The starting design was a 117-residue nanobody, modelled with all three CDRs against a (2Fe-2S) ferredoxin domain-containing protein from Sphingomonadaceae. All structures and binding effects described here were computed, not measured, and numbering is sequential along each chain rather than by an antibody scheme.

Target: MAPQLKRVPSAWTGAVLVCGKCSKKLDGGFGKKGRAPLARMLRKIMGLKKGRKATLGVVETRCLGLCPRDAVAMIDGRAPGTWLVVPRGADVVELAARLEQERSGGAGPVDAS

Starting nanobody: QVQLQESGGGLVQPGGSLRLSCAASGFTFSDSSMRWYRQAPGEEREFVAFISGSGEYTNYADSVKGRFTISRDNGKNTLYLQMNSLKPEDTAVYFCVANIGGYTNSWGQGTQVTVSS

Computed backbone of the complex, before any changes:
Amino acid sequence: MAPQLKRVPSAWTGAVLVCGKCSKKLDGGFGKKGRAPLARMLRKIMGLKKGRKATLGVVETRCLGLCPRDAVAMIDGRAPGTWLVVPRGADVVELAARLEQERSGGAGPVDAS
Amino acid sequence: QVQLQESGGGLVQPGGSLRLSCAASGFTFSDSSMRWYRQAPGEEREFVAFISGSGEYTNYADSVKGRFTISRDNGKNTLYLQMNSLKPEDTAVYFCVANIGGYTNSWGQGTQVTVSS
Repeated sequence: MAPQLKRVPSAWTGAVLVCGKCSKKLDGGFGKKGRAPLARMLRKIMGLKKGRKATLGVVETRCLGLCPRDAVAMIDGRAPGTWLVVPRGADVVELAARLEQERSGGAGPVDAS
Repeated sequence: QVQLQESGGGLVQPGGSLRLSCAASGFTFSDSSMRWYRQAPGEEREFVAFISGSGEYTNYADSVKGRFTISRDNGKNTLYLQMNSLKPEDTAVYFCVANIGGYTNSWGQGTQVTVSS
């Protein structure tokens, strides 16, 4: 007999993990003035609400074990077998657009009519 | 049922202007980032412009920077694309695209823009 687990609903359709240590090393690195951490920029661009009401969970983690130079390691939870290395100054609007796409759908819908 | 309906396309001379509109319903428009894409005959769809749900962040394809302006009116649930200094290479079907939650996007039917002398 399995233990009874409480279930708490959320609006998350997925999770994105952003290395907190990489973010601290860059001390920002993104946005117009280069001062914004990657996770903050992603949440702001994507209009993500706080906590369980967000449509996507953007979570800063402890060190992921990949220490890229002048960049932030991140994982799209849909594809955890291939990590992303996001260099300082990368176009976060374009990254957000990529993260918002359906995993199998590519750059746009194949049936856009 | 998400609905996106583009309008404002048409025939215009080089150097002219058009304003596209996209009327949205069936989702919380102000929470949704929006995009314009375009597709010329025989070409893949091309990103044109992006705007965040609040309107604070925008981004443009290099080919349209300085000529096109994306905007939104969250009170009217409407997305706009102001197209100035139009060129023949801007000829395409223009699509309104909404992020309706996390990984899910919805596309409009498109509106034709033709730039020809």

From CDR1, Ser33 and Arg35 engaged the target's helical Glu100, while Asp31 paired with its Lys49. CDR2 lay against target Lys44, Ile45 and Val93. In CDR3, Tyr103 sat among target Thr13, Gly14, Leu56, Arg78 and Leu99 and hydrogen-bonded to Asp76. Each round was compared with the parent, the best design up to then.

With Tyr103 to Ile, the predicted association was disfavored relative to the parent. No reliable pose emerged, suggesting that a short, branched side chain could not replace the ring's reach and hydrogen bond.

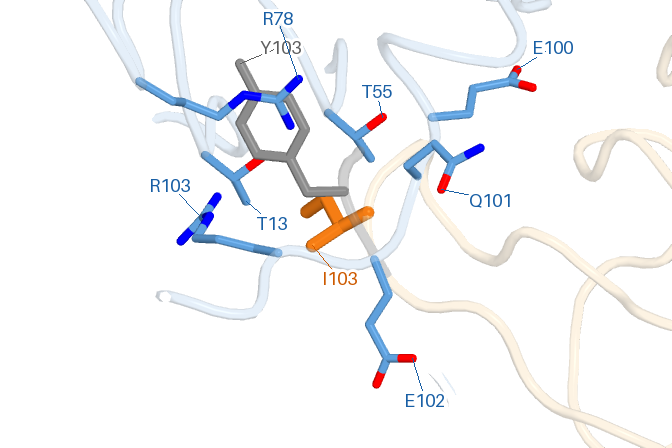
Tyr103 to Ile near target Thr13, Arg78 and Glu100, with the old side chain gray, the new one orange and target residues blue. The close-ups each come from a single predicted structure, whose polar contacts are dashed; the discussion ignores those that don't recur across predictions.

The next round combined Asp31 to Trp, Tyr57 to Gln, Asn99 to His and Asn105 to Tyr, and the prediction was a loss of affinity. The binder could not be placed confidently. It had given up a salt bridge to target Lys49 and a ring lying against Met41, Lys44 and Ile45, and both asparagines touching Glu100 had become bulkier.

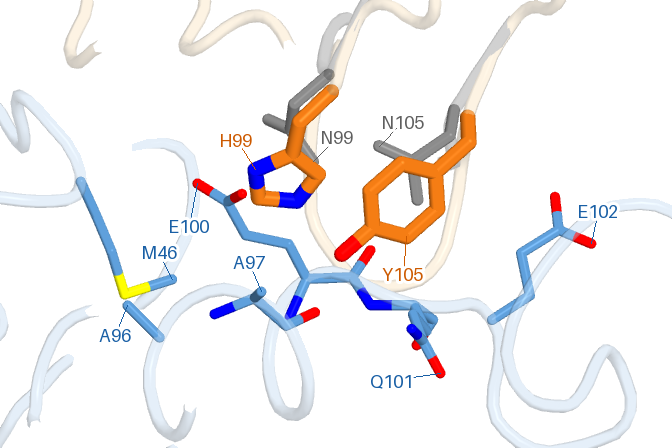
Asn105 to Tyr and Asn99 to His, overlaid on the parent's pose near target Ala97, Glu100 and Gln101.

Carrying Tyr57 to Leu, Asn99 to Thr, Gly101 to Lys and Gly102 to Arg, the nanobody was predicted to be a weaker binder. Again the pose was uncertain. Gly102 had hydrogen-bonded through its backbone to target Thr55, and long cationic side chains may have crowded this loop, though losing Tyr57 could also have been responsible.

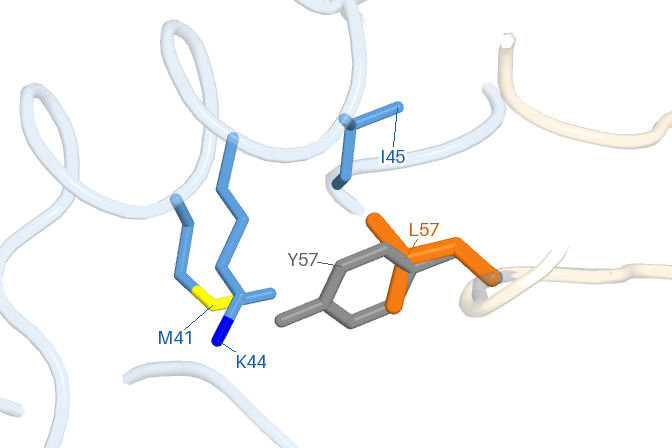
Tyr57 to Leu, overlaid on the parent's pose beside target Met41, Lys44 and Ile45.

In the model, Ser33 to Arg, Asn59 to Tyr, Asn99 to Thr and Tyr103 to Trp appeared to improve binding, and this became the parent. Arg33 took over the salt bridge to target Glu100 from Arg35 and reached Met46, side chain and backbone. Tyr59 traded a hydrogen bond to target Asp91 for one to Glu94, and Thr99 added one to Glu100. Trp103 lost the bond to target Asp76 but reached Val16 and Met46, hydrophobic partners suited to an indole. The salt bridges to target Lys44 and Lys49 disappeared. No single replacement could be credited.

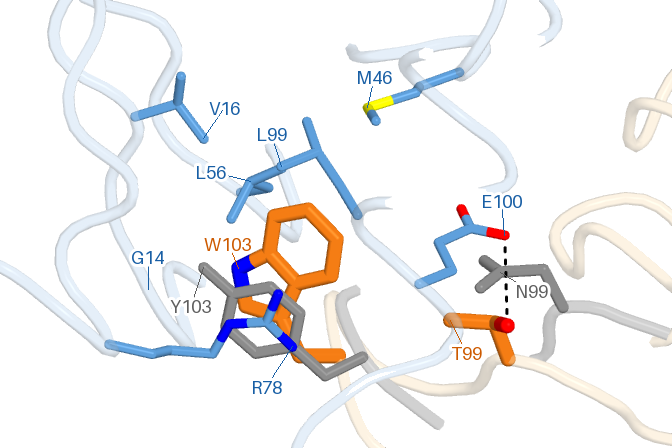
Tyr103 to Trp and Asn99 to Thr among target Val16, Met46, Leu56, Arg78, Leu99 and Glu100.

For Arg33 to Ser, Glu56 to Ile, Tyr59 to Asn and Asn105 to Tyr, the computed verdict was a large loss. No dependable pose remained. Two replacements undid recent changes, plausibly costing the salt bridge to target Glu100 and the ring over Val93 and Glu94.

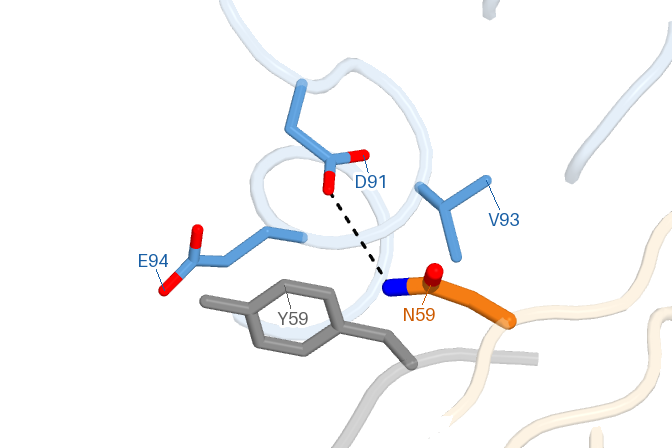
Tyr59 to Asn beside target Asp91, Val93 and Glu94.

With Tyr57 to Gln and Gly102 to Phe, association was strongly disfavored in the prediction. The complex lacked a trustworthy pose. Glutamine could hardly reproduce the ring's cover of target Lys44, Ile45 and Val93, and phenylalanine may not have fitted where glycine skimmed Thr13, Thr55 and Leu56.

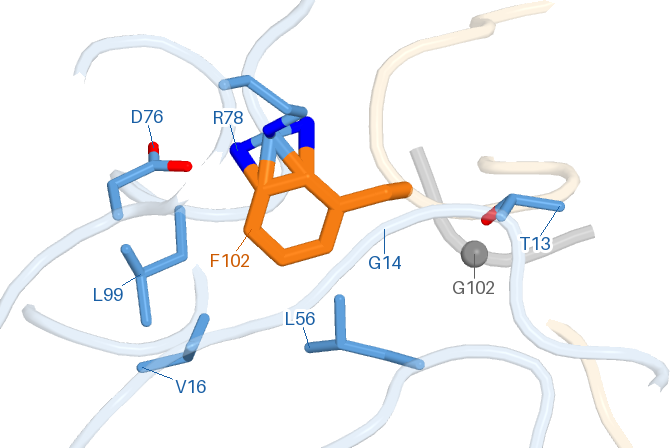
Gly102 to Phe near target Thr13, Leu56, Asp76 and Arg78.

Gly53 to Pro brought a large predicted gain of affinity and was carried forward. The glycine had made no consistent contact, whereas proline nestled against target Met46 and Gly47 and may also have stiffened CDR2. Binder Phe47, Phe50 and Tyr59 picked up target Gln101, Glu100 and Ala97, respectively, while binder Tyr37 and Gly101 lost contacts.

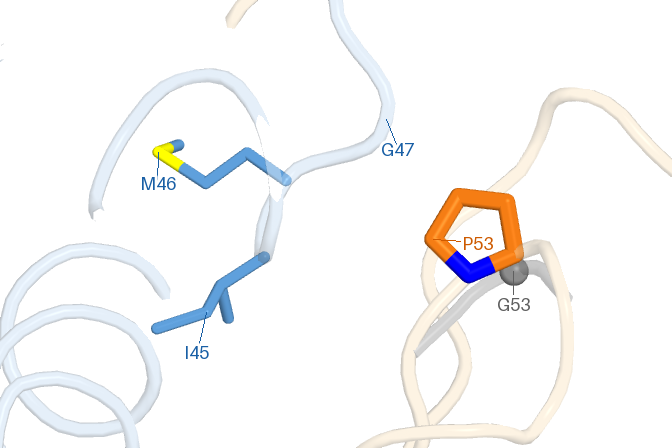
Gly53 to Pro beside target Ile45, Met46 and Gly47.

Carrying Arg33 to Ser, Ser54 to Asn, Tyr59 to Asn and Trp103 to Tyr, the nanobody was expected to bind far more weakly. The pose shifted. Ser33 hydrogen-bonded to target Glu100 without reaching Met46, Asn59 touched only Val93, and Tyr103 lost Met46, Leu56 and Leu99. Binder position 54 stayed clear of the target, so the three reversions were the likelier cause.

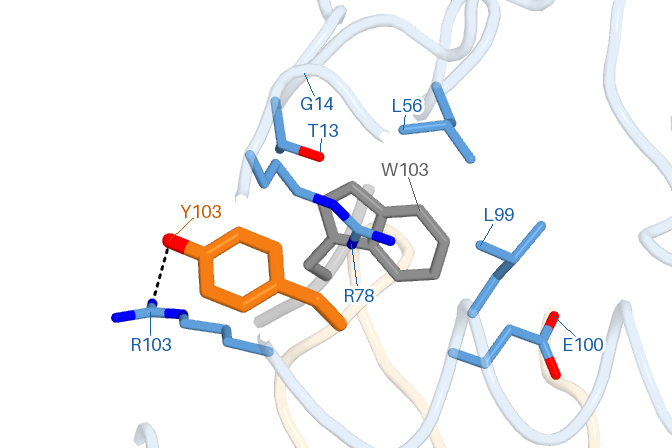
Trp103 to Tyr near target Thr13, Leu56, Arg78, Leu99 and Arg103.

In the model, Glu56 to Ile left binding about the same, and the parent was kept. The glutamate had only grazed target Lys44 and isoleucine found no steady partner, so the charge apparently contributed little here.

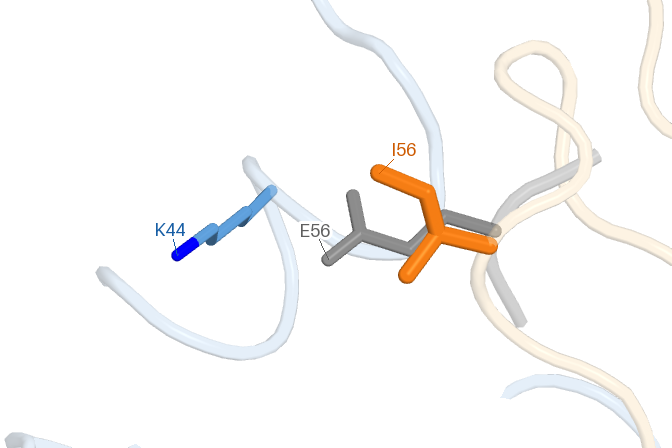
Glu56 to Ile near target Lys44.

For Ser52 to Phe, the computed verdict was a large loss. Serine had just brushed target Ile45, whereas the ring pressed against Ile45, Met46, Ala96 and Ala97. But binder Phe50 lost target Ile45 and Val93, and Arg35 its packing against Glu100. The added bulk seemingly displaced neighbors that were already well seated.

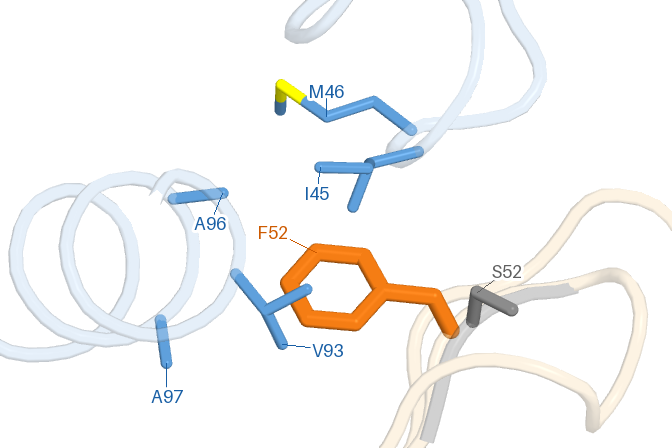
Ser52 to Phe among target Ile45, Met46, Val93, Ala96 and Ala97.

With Arg35 to Asn and Asn105 to Gln, predicted association was favored, making this the parent. Arg35 had lain along target Glu100 and bonded to its backbone. Now Asn35 hydrogen-bonded to that glutamate, and the longer Gln105 reached its backbone, where Asn105 had made only a glancing contact. Trp103 lost touch with it. With Arg33 supplying the countercharge, neutral amides may have suited this crowded spot, though neither was tested alone.

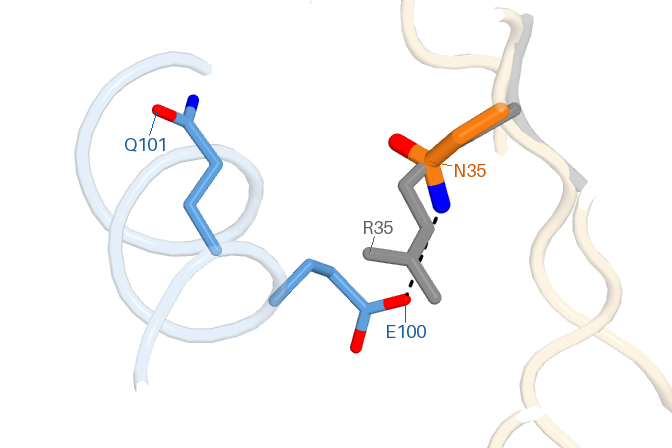
Arg35 to Asn beside target Glu100 and Gln101.

Arg33 to Ser, Asn35 to Arg, Tyr59 to Asn and Trp103 to Tyr gave a large predicted loss of affinity. No confident placement survived these returns to the starting residues. Evidently Pro53, Thr99 and Gln105 could not compensate for the lost contacts around target Met46, Glu94 and Glu100.

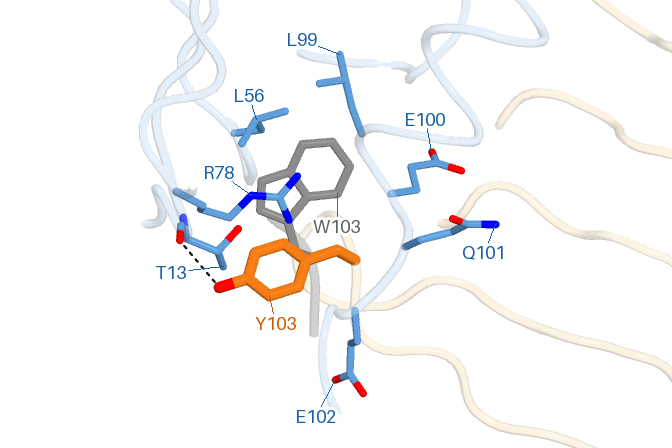
Trp103 to Tyr near target Leu56, Arg78, Leu99 and Glu100.

Carrying Asn35 to His, Tyr57 to Glu, Trp103 to Val and Gln105 to Tyr, the nanobody was predicted to be a much weaker binder. Its pose was unresolved. Two aromatic anchors had gone and both amides facing target Glu100 had changed, so the cause could not be isolated.

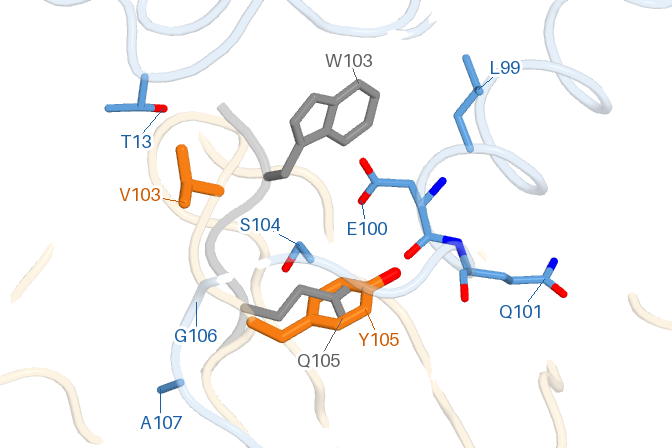
Trp103 to Val and Gln105 to Tyr, overlaid on the parent's pose near target Leu99, Glu100 and Gln101.

In the model, Trp103 to Tyr with Gln105 to Tyr left binding far worse. Tyr103 recovered the hydrogen bond to target Asp76 but lost Met46 and Leu99. Tyr105 kept the backbone bond to target Glu100 and leaned on Ser104, while Asn35 lost its bond to Glu100. The polar gain apparently did not repay these losses.

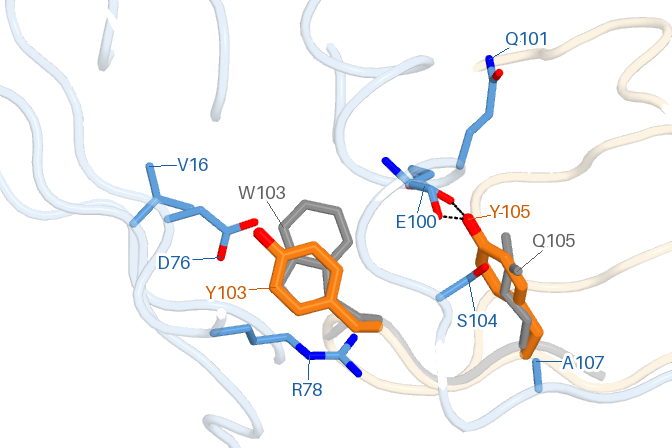
Trp103 to Tyr and Gln105 to Tyr near target Asp76, Arg78, Glu100 and Ser104.

For Arg33 to Ala, Ser52 to Ile, Pro53 to Leu and Thr58 to Lys, the computed verdict was a large loss. No credible pose was found. The salt bridge to target Glu100 and the proline against Met46 were removed together, and binder position 52 was again enlarged. Any of these might have mattered.

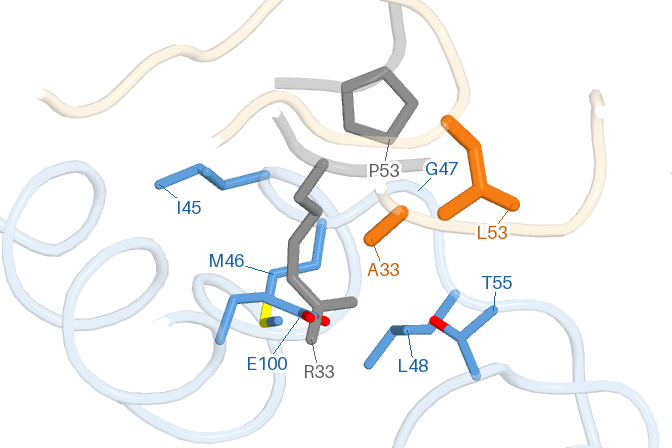
Pro53 to Leu and Arg33 to Ala near target Met46, Gly47 and Glu100.

With Arg33 to Lys and Gly101 to Thr, predicted association was strongly disfavored. Lysine preserved the salt bridge to target Glu100 and the contact with Met46, and Thr101 added a backbone hydrogen bond to Thr13. The contacts did not explain the loss.

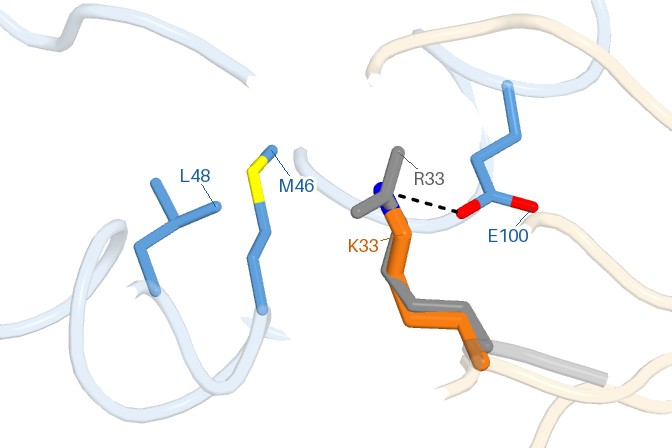
Arg33 to Lys beside target Met46, Leu48 and Glu100.

The best design overall carried Arg33, Asn35, Pro53, Tyr59, Thr99, Trp103 and Gln105. It had a confidently modelled interface and was predicted to bind far better than the start.

Final nanobody: QVQLQESGGGLVQPGGSLRLSCAASGFTFSDSRMNWYRQAPGEEREFVAFISPSGEYTYYADSVKGRFTISRDNGKNTLYLQMNSLKPEDTAVYFCVATIGGWTQSWGQGTQVTVSS

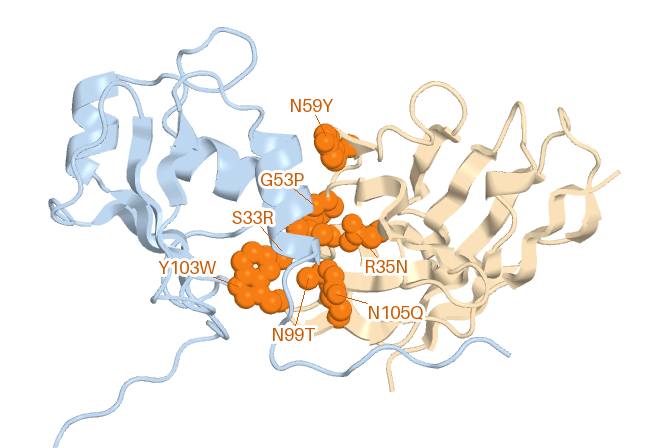
The final complex, with the target pale blue, the binder pale orange and side chains that differ from the start as orange spheres.

The predictions favored a binder that surrounded target Glu100 with a cation, Arg33, and neutral hydrogen-bonding partners, Asn35, Thr99 and Gln105. They favored a large aromatic, Trp103, against target Met46, Leu56, Arg78 and Leu99, and a compact proline at binder position 53 against Met46 and Gly47. Binder Phe50, Tyr57 and Tyr59 covered the helical surfaces from target Lys44 and Ile45 to Val93, Glu94 and Ala97, with the tyrosines adding hydrogen bonds. Binder position 56 tolerated losing its charge. The predictions argued against bulk at binder position 52 and a small aliphatic residue at 103. Replacing Arg33, Tyr57 or the CDR3 glycines, or introducing Tyr105, also went with losses, though always alongside other replacements.